# A nanobody interface with nitrate reductase

The target is nitrate reductase from Alphaproteobacteria, possibly a single domain of it.

Target sequence: MKNLFARRAAPGRAAEVKAWVIQHLALTDDDLVTVAELACHEPGCPPVETVVTVHGSDGSRRTWCVHRALADIDEGDVTTALSGD

Starting nanobody, numbered sequentially along the chain: QVQLQESGGGLVQAGGSLRLSCAASERALYRRAYGWFRQGPGKEREFAAAINLIFDETYYADSVKGRFTISRDNDKNTVYLQMNSLKPDDTAVYYCAASSYWETGTNTWEIRPDYWGQGTQVTVSS

Predicted structure:
């Protein structure tokens, strides 16, 4: 019994970031959020960054590049990026 | 500091071609969307073309579609604007811009630039 609960570990970092995006933007079930980590191989680039994309039911697509690795991102990073300029 | 440097502007006769370059320095790699904007005499700055480097998607203002092509150099941190079939109405200062945010819609494309270049003058004579 205990081992079954342990194998259902808490949601991963991507799911946590998705939840923050959904809450901050007040998204509905008709919207799709994707979170991906993008490696950069070019000189002067950080090793990784987090890309958040929201696919709206109206066909729109909004994309944010968050300058933090997925493992390091917190809710403040997400809300700051989503607030825009 | 992130800096964008445009080059390739100049004087050209109507019907001619020019290729603009935008070289990004240092931390521009964090900015995954690049755009070209232009400001003609007595006009407000307007969008011309954009590319996102994550999905390699391009978007153009209707006024330049079919004549202008935005592209990137895989080996350099450089974005290009190839301008063909130039018209006097294309006369403007052309600015490169970089952003970490963009949005697409049915007939719209929005980039919210974090950084701007100094601009390069394009003059098309009749």
């Amino acid at each position: 019994m205990k081992n079954l609960f342990a194998r259902r570990a808490a949601p991963g970092r991507a799911a946590e970031v998705k939840a923050w995006v959904i809450q901050h933007l007040a998204l509905t079930d008709d919207d799709l959020v994707t979170v991906a980590e993008l490696a950069c191989h070019e000189p002067g680039c950080p090793p990784v960054e987090t890309v958040v994309t929201v696919h709206g039911s109206d066909g729109s697509r909004r994309t944010w590049c968050v300058h933090r690795a997925l493992a390091d991102i917190d809710e403040g990073d997400v809300t700051t990026a989503l607030s825009g300029d | 500091q992130v800096q964008l440097q445009e080059s390739g502007g100049g004087l050209v006769q109507a019907g001619g071609s020019l290729r603009l370059s935008c070289a990004a320095s240092e931390r521009a790699l964090y900015r995954r969307a690049y755009g070209w904007f232009r400001q003609g005499p007595g006009k407000e700055r307007e969008f011309a073309a954009a590319i996102n480097l994550i999905f390699d998607e391009t978007y153009y203002a209707d006024s330049v579609k079919g004549r202008f092509t935005i592209s990137r150099d895989n080996d350099k941190n450089t974005v290009y604007l190839q301008m063909n079939s130039l018209k006097p109405d294309d006369t403007a200062v052309y600015y490169c811009a970089a952003s970490s945010y963009w949005e697409t819609g049915t007939n719209t494309w929005e980039i919210r630039p974090d950084y701007w270049g100094q601009g390069t003058q394009v003059t098309v004579s009749s």

However plausible they look, all structures and binding effects here are computed predictions, not measurements.

## The target's R61 strand and the binder's CDR loops

Were the binder to take on E57W and T104W, the predicted result would be weaker binding than the starting design. The binder's E57 (CDR2) forms a salt bridge with target R61, whose backbone also hydrogen-bonds to that of binder T104 (CDR3). The variant cannot be placed reliably. Tryptophan removes the charge at 57 and may crowd the backbone pairing at 104.

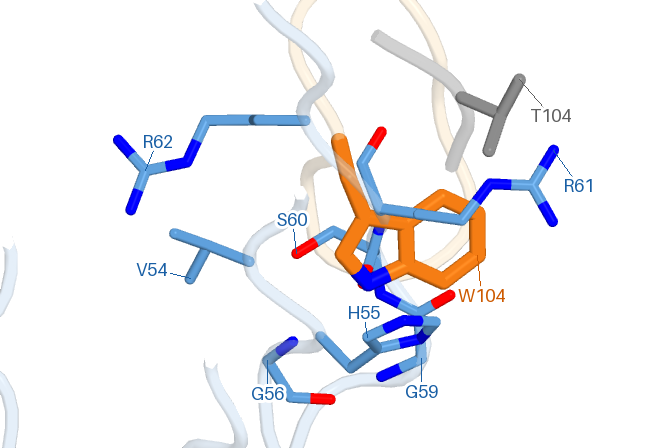
T104W near target S60, R61 and R62, overlaid on the earlier pose, with the old side chain gray, the new one orange and target residues blue. In every panel, a dashed line is a polar contact in that particular model; the description keeps to bonds found in a majority of the models.

The variant with Y30F, R32S and E57I shows reduced predicted binding. In CDR1, binder Y30 rests on target H67, while binder R32 lies against target E49 and C65 and forms a salt bridge with E49. No dependable pose emerges. Serine and isoleucine cannot keep the charge pairs at 32 and 57, which may explain the decline.

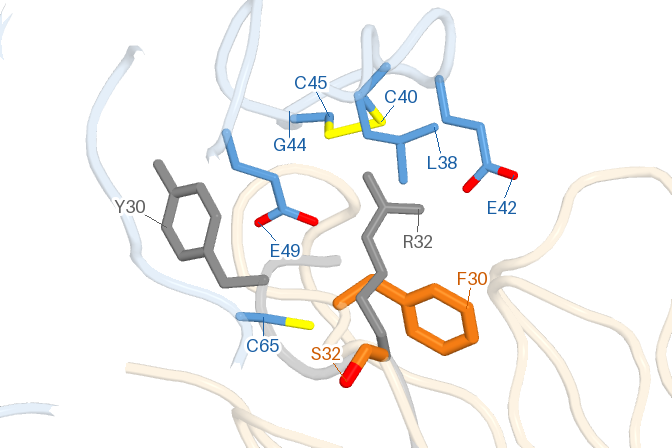
Y30F and R32S near target L38, E49 and C65, overlaid on the earlier pose.

With L29P and T104P, the binder is expected to bind less tightly, so the starting design remains the running best. Binder L29 has no steady contact to lose, but proline at 104 lacks an amide hydrogen and restricts the backbone that pairs with target R61. That could account for the uncertain placement.

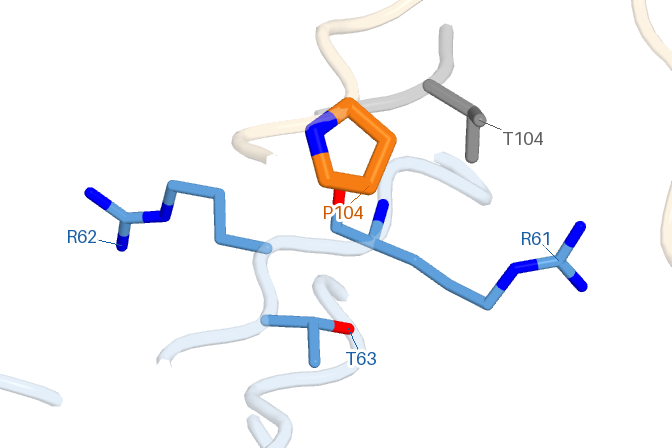
T104P beside target R61, R62 and T63.

If N52D and I54V are applied to CDR2, predicted binding goes up, and this variant becomes the running best. Binder N52 only grazes target R61, whereas D52 forms a salt bridge with it. The smaller V54 keeps isoleucine's contact with target V51 but loses target L38. The added charge pair is the likelier benefit, though neither replacement is tried alone.

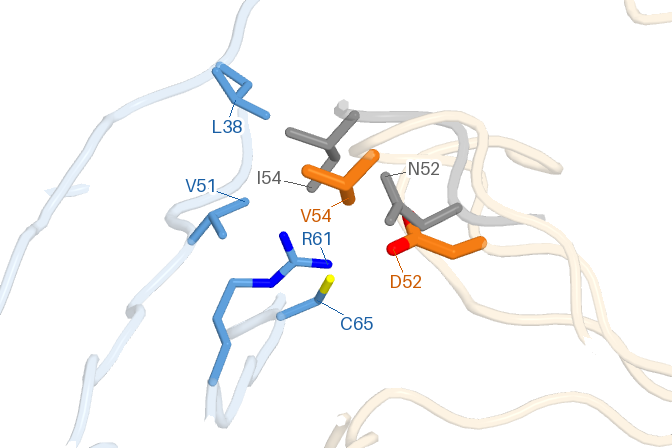
N52D and I54V with target L38, V51, R61 and C65.

## CDR1 and the target loops around P46 and H67

The predicted consequence of R31Y, T104V and W109F is strengthened binding, and all three carry forward. Binder R31 lies against target L38 and E49; Y31 instead meets target H67, a suitable partner for an aromatic ring. Binder V104 keeps the backbone bond to target R61, and like threonine has a branched shape that suits strands. Binder position 109 makes no steady contact either way, while L29 gains one with target P46. The credit cannot be divided.

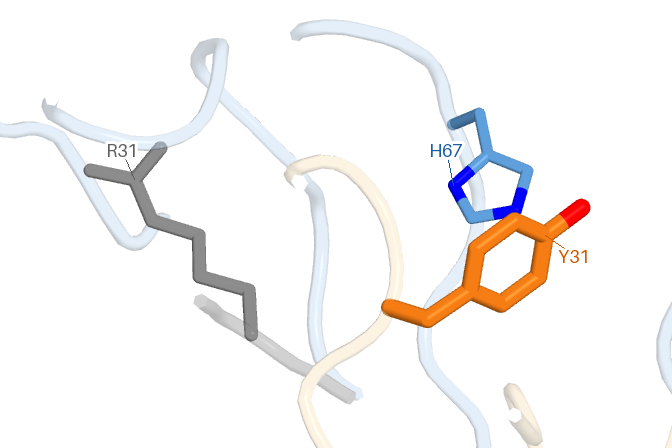
R31Y beside target H67, with the old binder overlaid on the new pose.

For L29F, F55L, S100R and Y101I, the model expects binding to fall sharply, and the pose is unresolved. In the running best, binder L29 touches target G44 and P46, and binder F55 lies against target R61. Binder S100 pairs backbones with target C65, and binder Y101 covers target R62 and W64. Losing the rings at 55 and 101 may matter, since flat aromatic faces sit well against arginine.

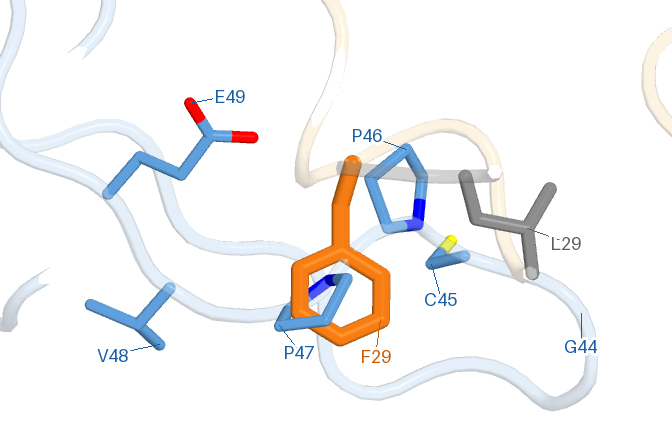
L29F near target G44, C45 and P46, overlaid on the earlier pose.

Were the binder to take on L29V, Y31D, V54I and Y101W, predicted binding would be much weaker. Aspartate removes the ring facing target H67, valine shortens the reach toward target G44 and P46, and tryptophan may be too large beside target R62 and W64. Binder V54, now touching target L38, merely reverts. With no trustworthy pose, the cause stays open.

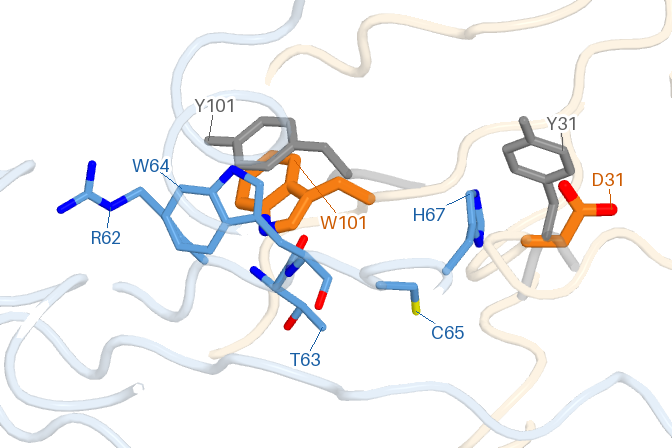
Y101W and Y31D near target R62, W64 and H67, overlaid on the earlier pose.

## Binder position 55 and the target's R61

The variant with F55R, S100R and Y101L shows greatly reduced predicted binding and no settled placement. Binder R55 would put a positive charge where phenylalanine meets target R61, inviting repulsion. The variant also adds a long side chain at the backbone pairing with target C65 and removes the ring over target R62 and W64.

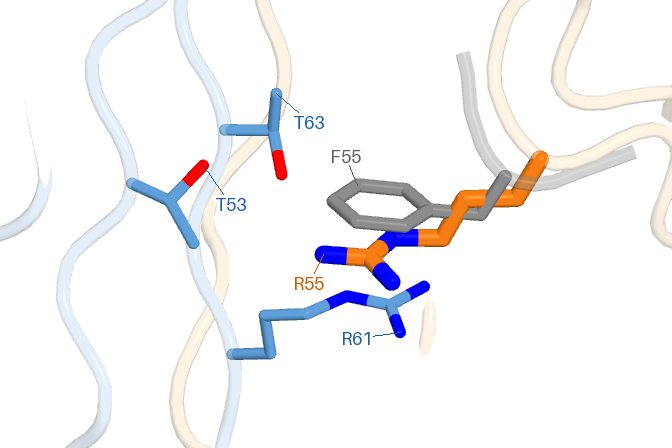
F55R near target T53, R61 and T63, overlaid on the earlier pose.

With Y31F and F55I, the binder is expected to bind far less tightly. The first replacement removes only a hydroxyl from the ring against target H67; the second trades the flat face against target R61 for a branched chain. F55I is the larger chemical change, but without a reliable pose the hydroxyl's importance cannot be excluded.

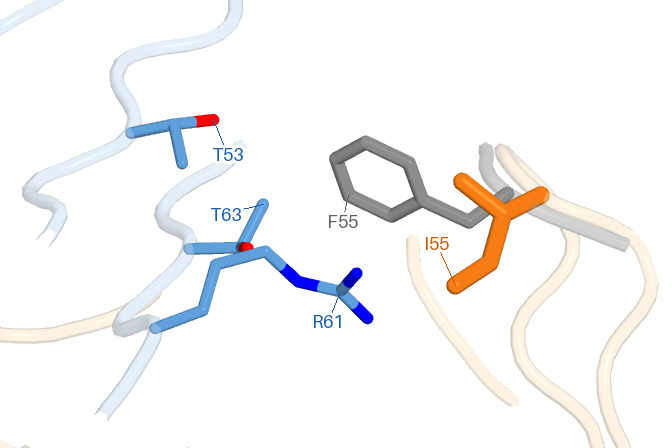
F55I near target T53, R61 and T63, overlaid on the earlier pose.

If F55Y, Y59G and Y101N are applied, predicted binding goes down steeply and the pose is uncertain. Glycine deletes the side chain of binder Y59, which hydrogen-bonds to target R61, and asparagine offers little surface to target R62 and W64. Binder Y55 keeps a ring beside target R61, but these other changes obscure whether it is tolerated.

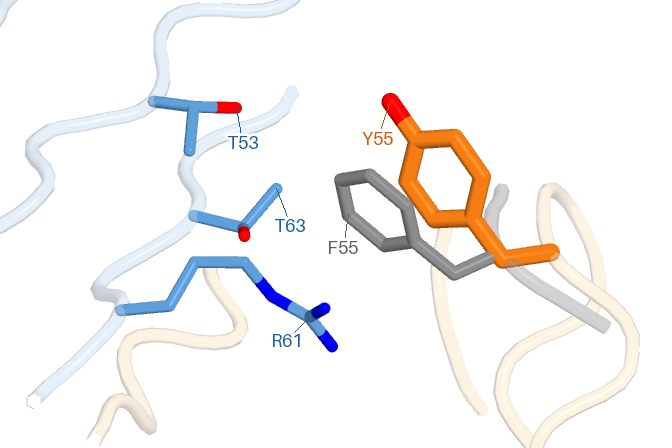
F55Y near target T53, R61 and T63, overlaid on the earlier pose.

## CDR3 along the target strand, and neighboring CDR1

The predicted consequence of R32K, S100P, Y101L and R112G is severely weakened binding, with no clear pose. Binder R32 here touches target L38, P46 and C65, hydrogen-bonds to the backbone of target P47 and forms the salt bridge with target E49. Lysine keeps the charge but has less hydrogen-bonding capacity. Proline may disrupt pairing with target C65, and binder 101 again loses its ring. Binder R112 only brushes target W64, A81 and G84.

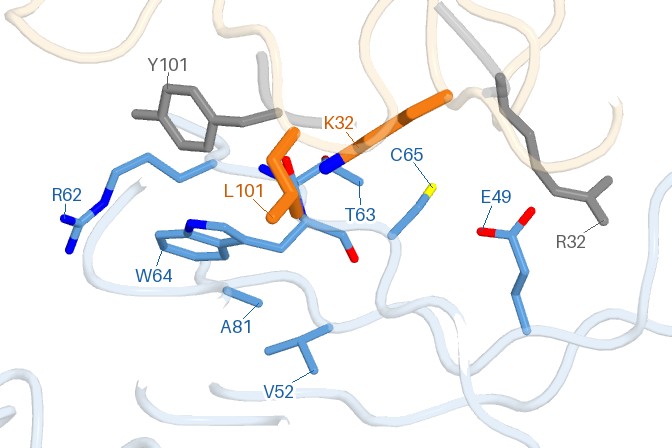
R32K and Y101L near target E49, R62 and W64, overlaid on the earlier pose.

For F55Q, W102L and R112L, the model expects binding to fall a long way and cannot place the binder with confidence. Binder W102 pairs backbones with target T63 and lies across target T63 and C65, a surface leucine would cover less fully. That and the loss of binder F55's ring against target R61 seem likelier causes than the peripheral change at 112.

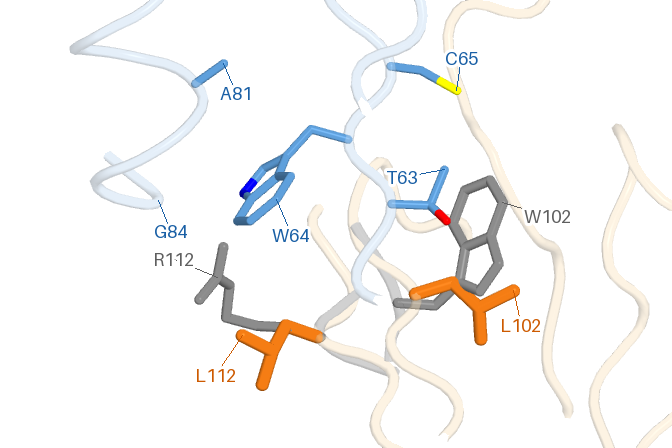
W102L and R112L near target T63, W64, C65 and A81, overlaid on the earlier pose.

Were the binder to take on L29M, Y30N, E103F and V104R, the result would be a large predicted loss of binding. Binder L29 and Y30 contact the target loops, Y30 at P47 and H67. Binder E103 lies against target R62, and V104 pairs with target R61. The new pose is undetermined, but removing an acid and adding arginine beside these target arginines plausibly creates a charge mismatch.

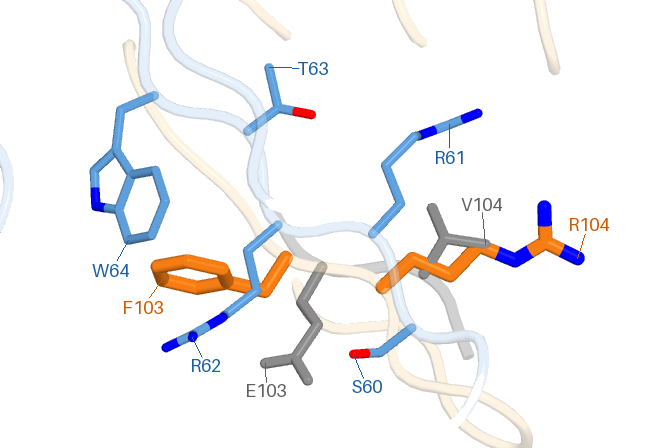
E103F and V104R near target R61, R62 and T63, overlaid on the earlier pose.

The variant with Y30G, S99A, Y101F and E103D shows much poorer predicted binding and no dependable pose. Glycine removes the ring against target P47 and H67, while binder S99 has no steady contact. Binder F101 keeps a ring for target R62 and W64, and D103 keeps its charge but shortens the side chain along target R62. This variant alone cannot separate their effects.

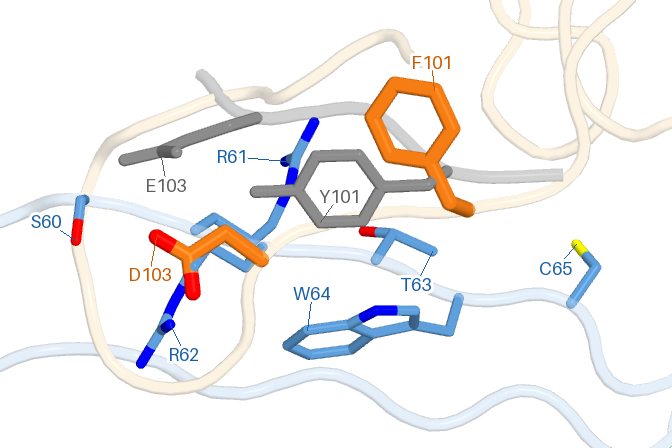
Y101F and E103D near target R62, T63 and W64, overlaid on the earlier pose.

With Y30G, S99A, Y101F and T106S, the binder is expected to bind more tightly, giving a new running best. Binder F101 still covers target R62 and W64, G30 just skims target C45, P46 and E49, and positions 99 and 106 make no steady contact before or after. Binder F55 gains target T53, while binder L29 and R32 lose target P46. These contacts do not clearly explain the gain. Since the previous variant shares three replacements, its decline points to E103D, although T106S may also help here.

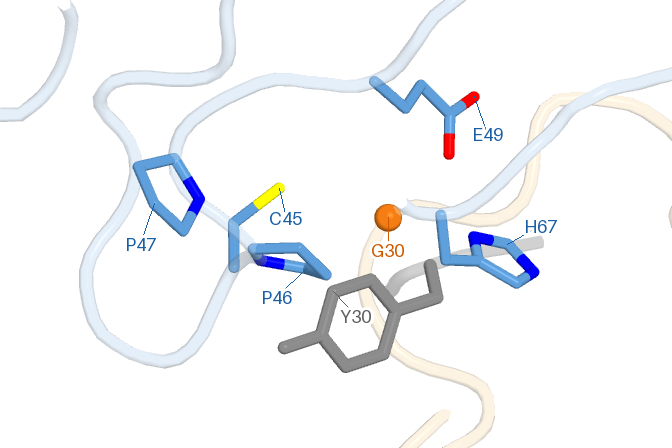
Y30G with target C45, P46, P47, E49 and H67.

If Y34I, E103D, E110Y and I111M are applied, predicted binding drops sharply and the placement is unreliable. Of these binder positions, only 103 steadily touches the target, at R62. This adds to the suspicion that aspartate is too short there, though the other replacements could alter loop shape.

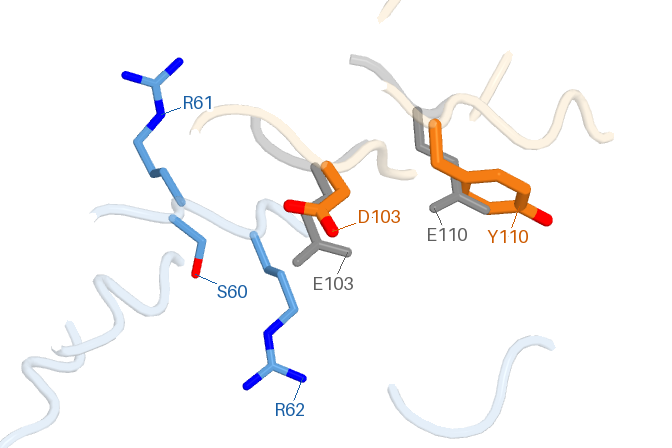
E103D and E110Y near target S60, R61 and R62, overlaid on the earlier pose.

The predicted consequence of G30I, S100Y, F101I and G105F is far weaker binding, without a well-defined pose. Binder G30 lightly touches the target near P46, and G105 grazes target S60; larger residues could restrict these loops. Tyrosine may crowd the backbone pairing with target C65, and isoleucine removes the ring over target R62 and W64.

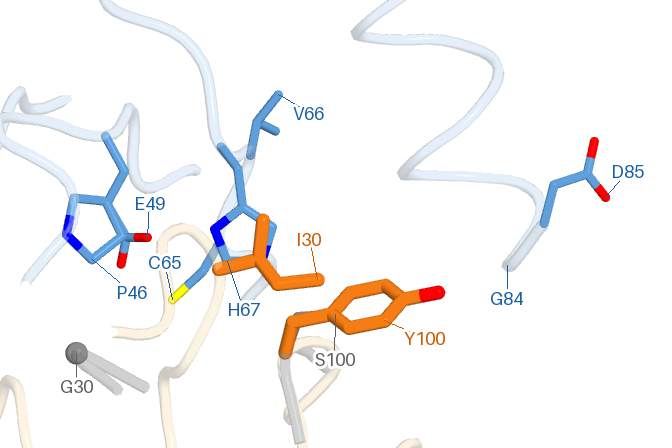
S100Y and G30I near target P46, E49, C65 and H67, overlaid on the earlier pose.

## What the target wants from a binder

The overall best design carries Y30G, R31Y, N52D, I54V, S99A, Y101F, T104V, T106S and W109F. It is predicted to bind far better than the start, with a confidently modelled interface.

Final sequence: QVQLQESGGGLVQAGGSLRLSCAASERALGYRAYGWFRQGPGKEREFAAAIDLVFDETYYADSVKGRFTISRDNDKNTVYLQMNSLKPDDTAVYYCAAASFWEVGSNTFEIRPDYWGQGTQVTVSS

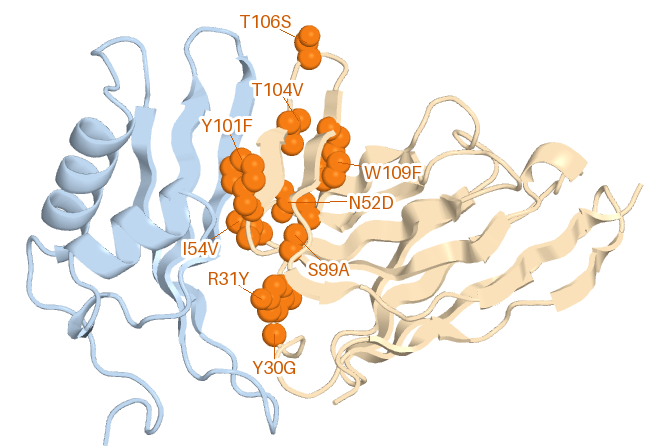
The whole final complex, with the target pale blue, the binder pale orange and side chains that differ from the start as orange spheres.

The predictions favor a CDR3 that pairs along the target strand, with binder S100, W102 and V104 bonding through their backbones to target C65, T63 and R61. The preferred binder side chains are small at 100, phenylalanine or tyrosine at 101, tryptophan at 102, glutamate at 103, and valine or threonine at 104.

They also favor surrounding target R61 with the binder's acidic D52 and E57, hydrogen-bonding Y59 and aromatic F55, with a small hydrophobic residue at binder 54 against target V51. In CDR1, binder R32 supplies the salt bridge to target E49, Y31 meets target H67, and L29 rests on target G44. Binder position 30 needs no ring. Framework D75 sits near the like-charged target E42, a possible liability that no variant tests.

The predictions argue against proline or bulky residues at binder 100 and 104, positive charges near target R61, loss of the rings at binder 55, 101 and 102, and shortening binder E103. Because every variant combines replacements, these preferences are inferences from the overall pattern.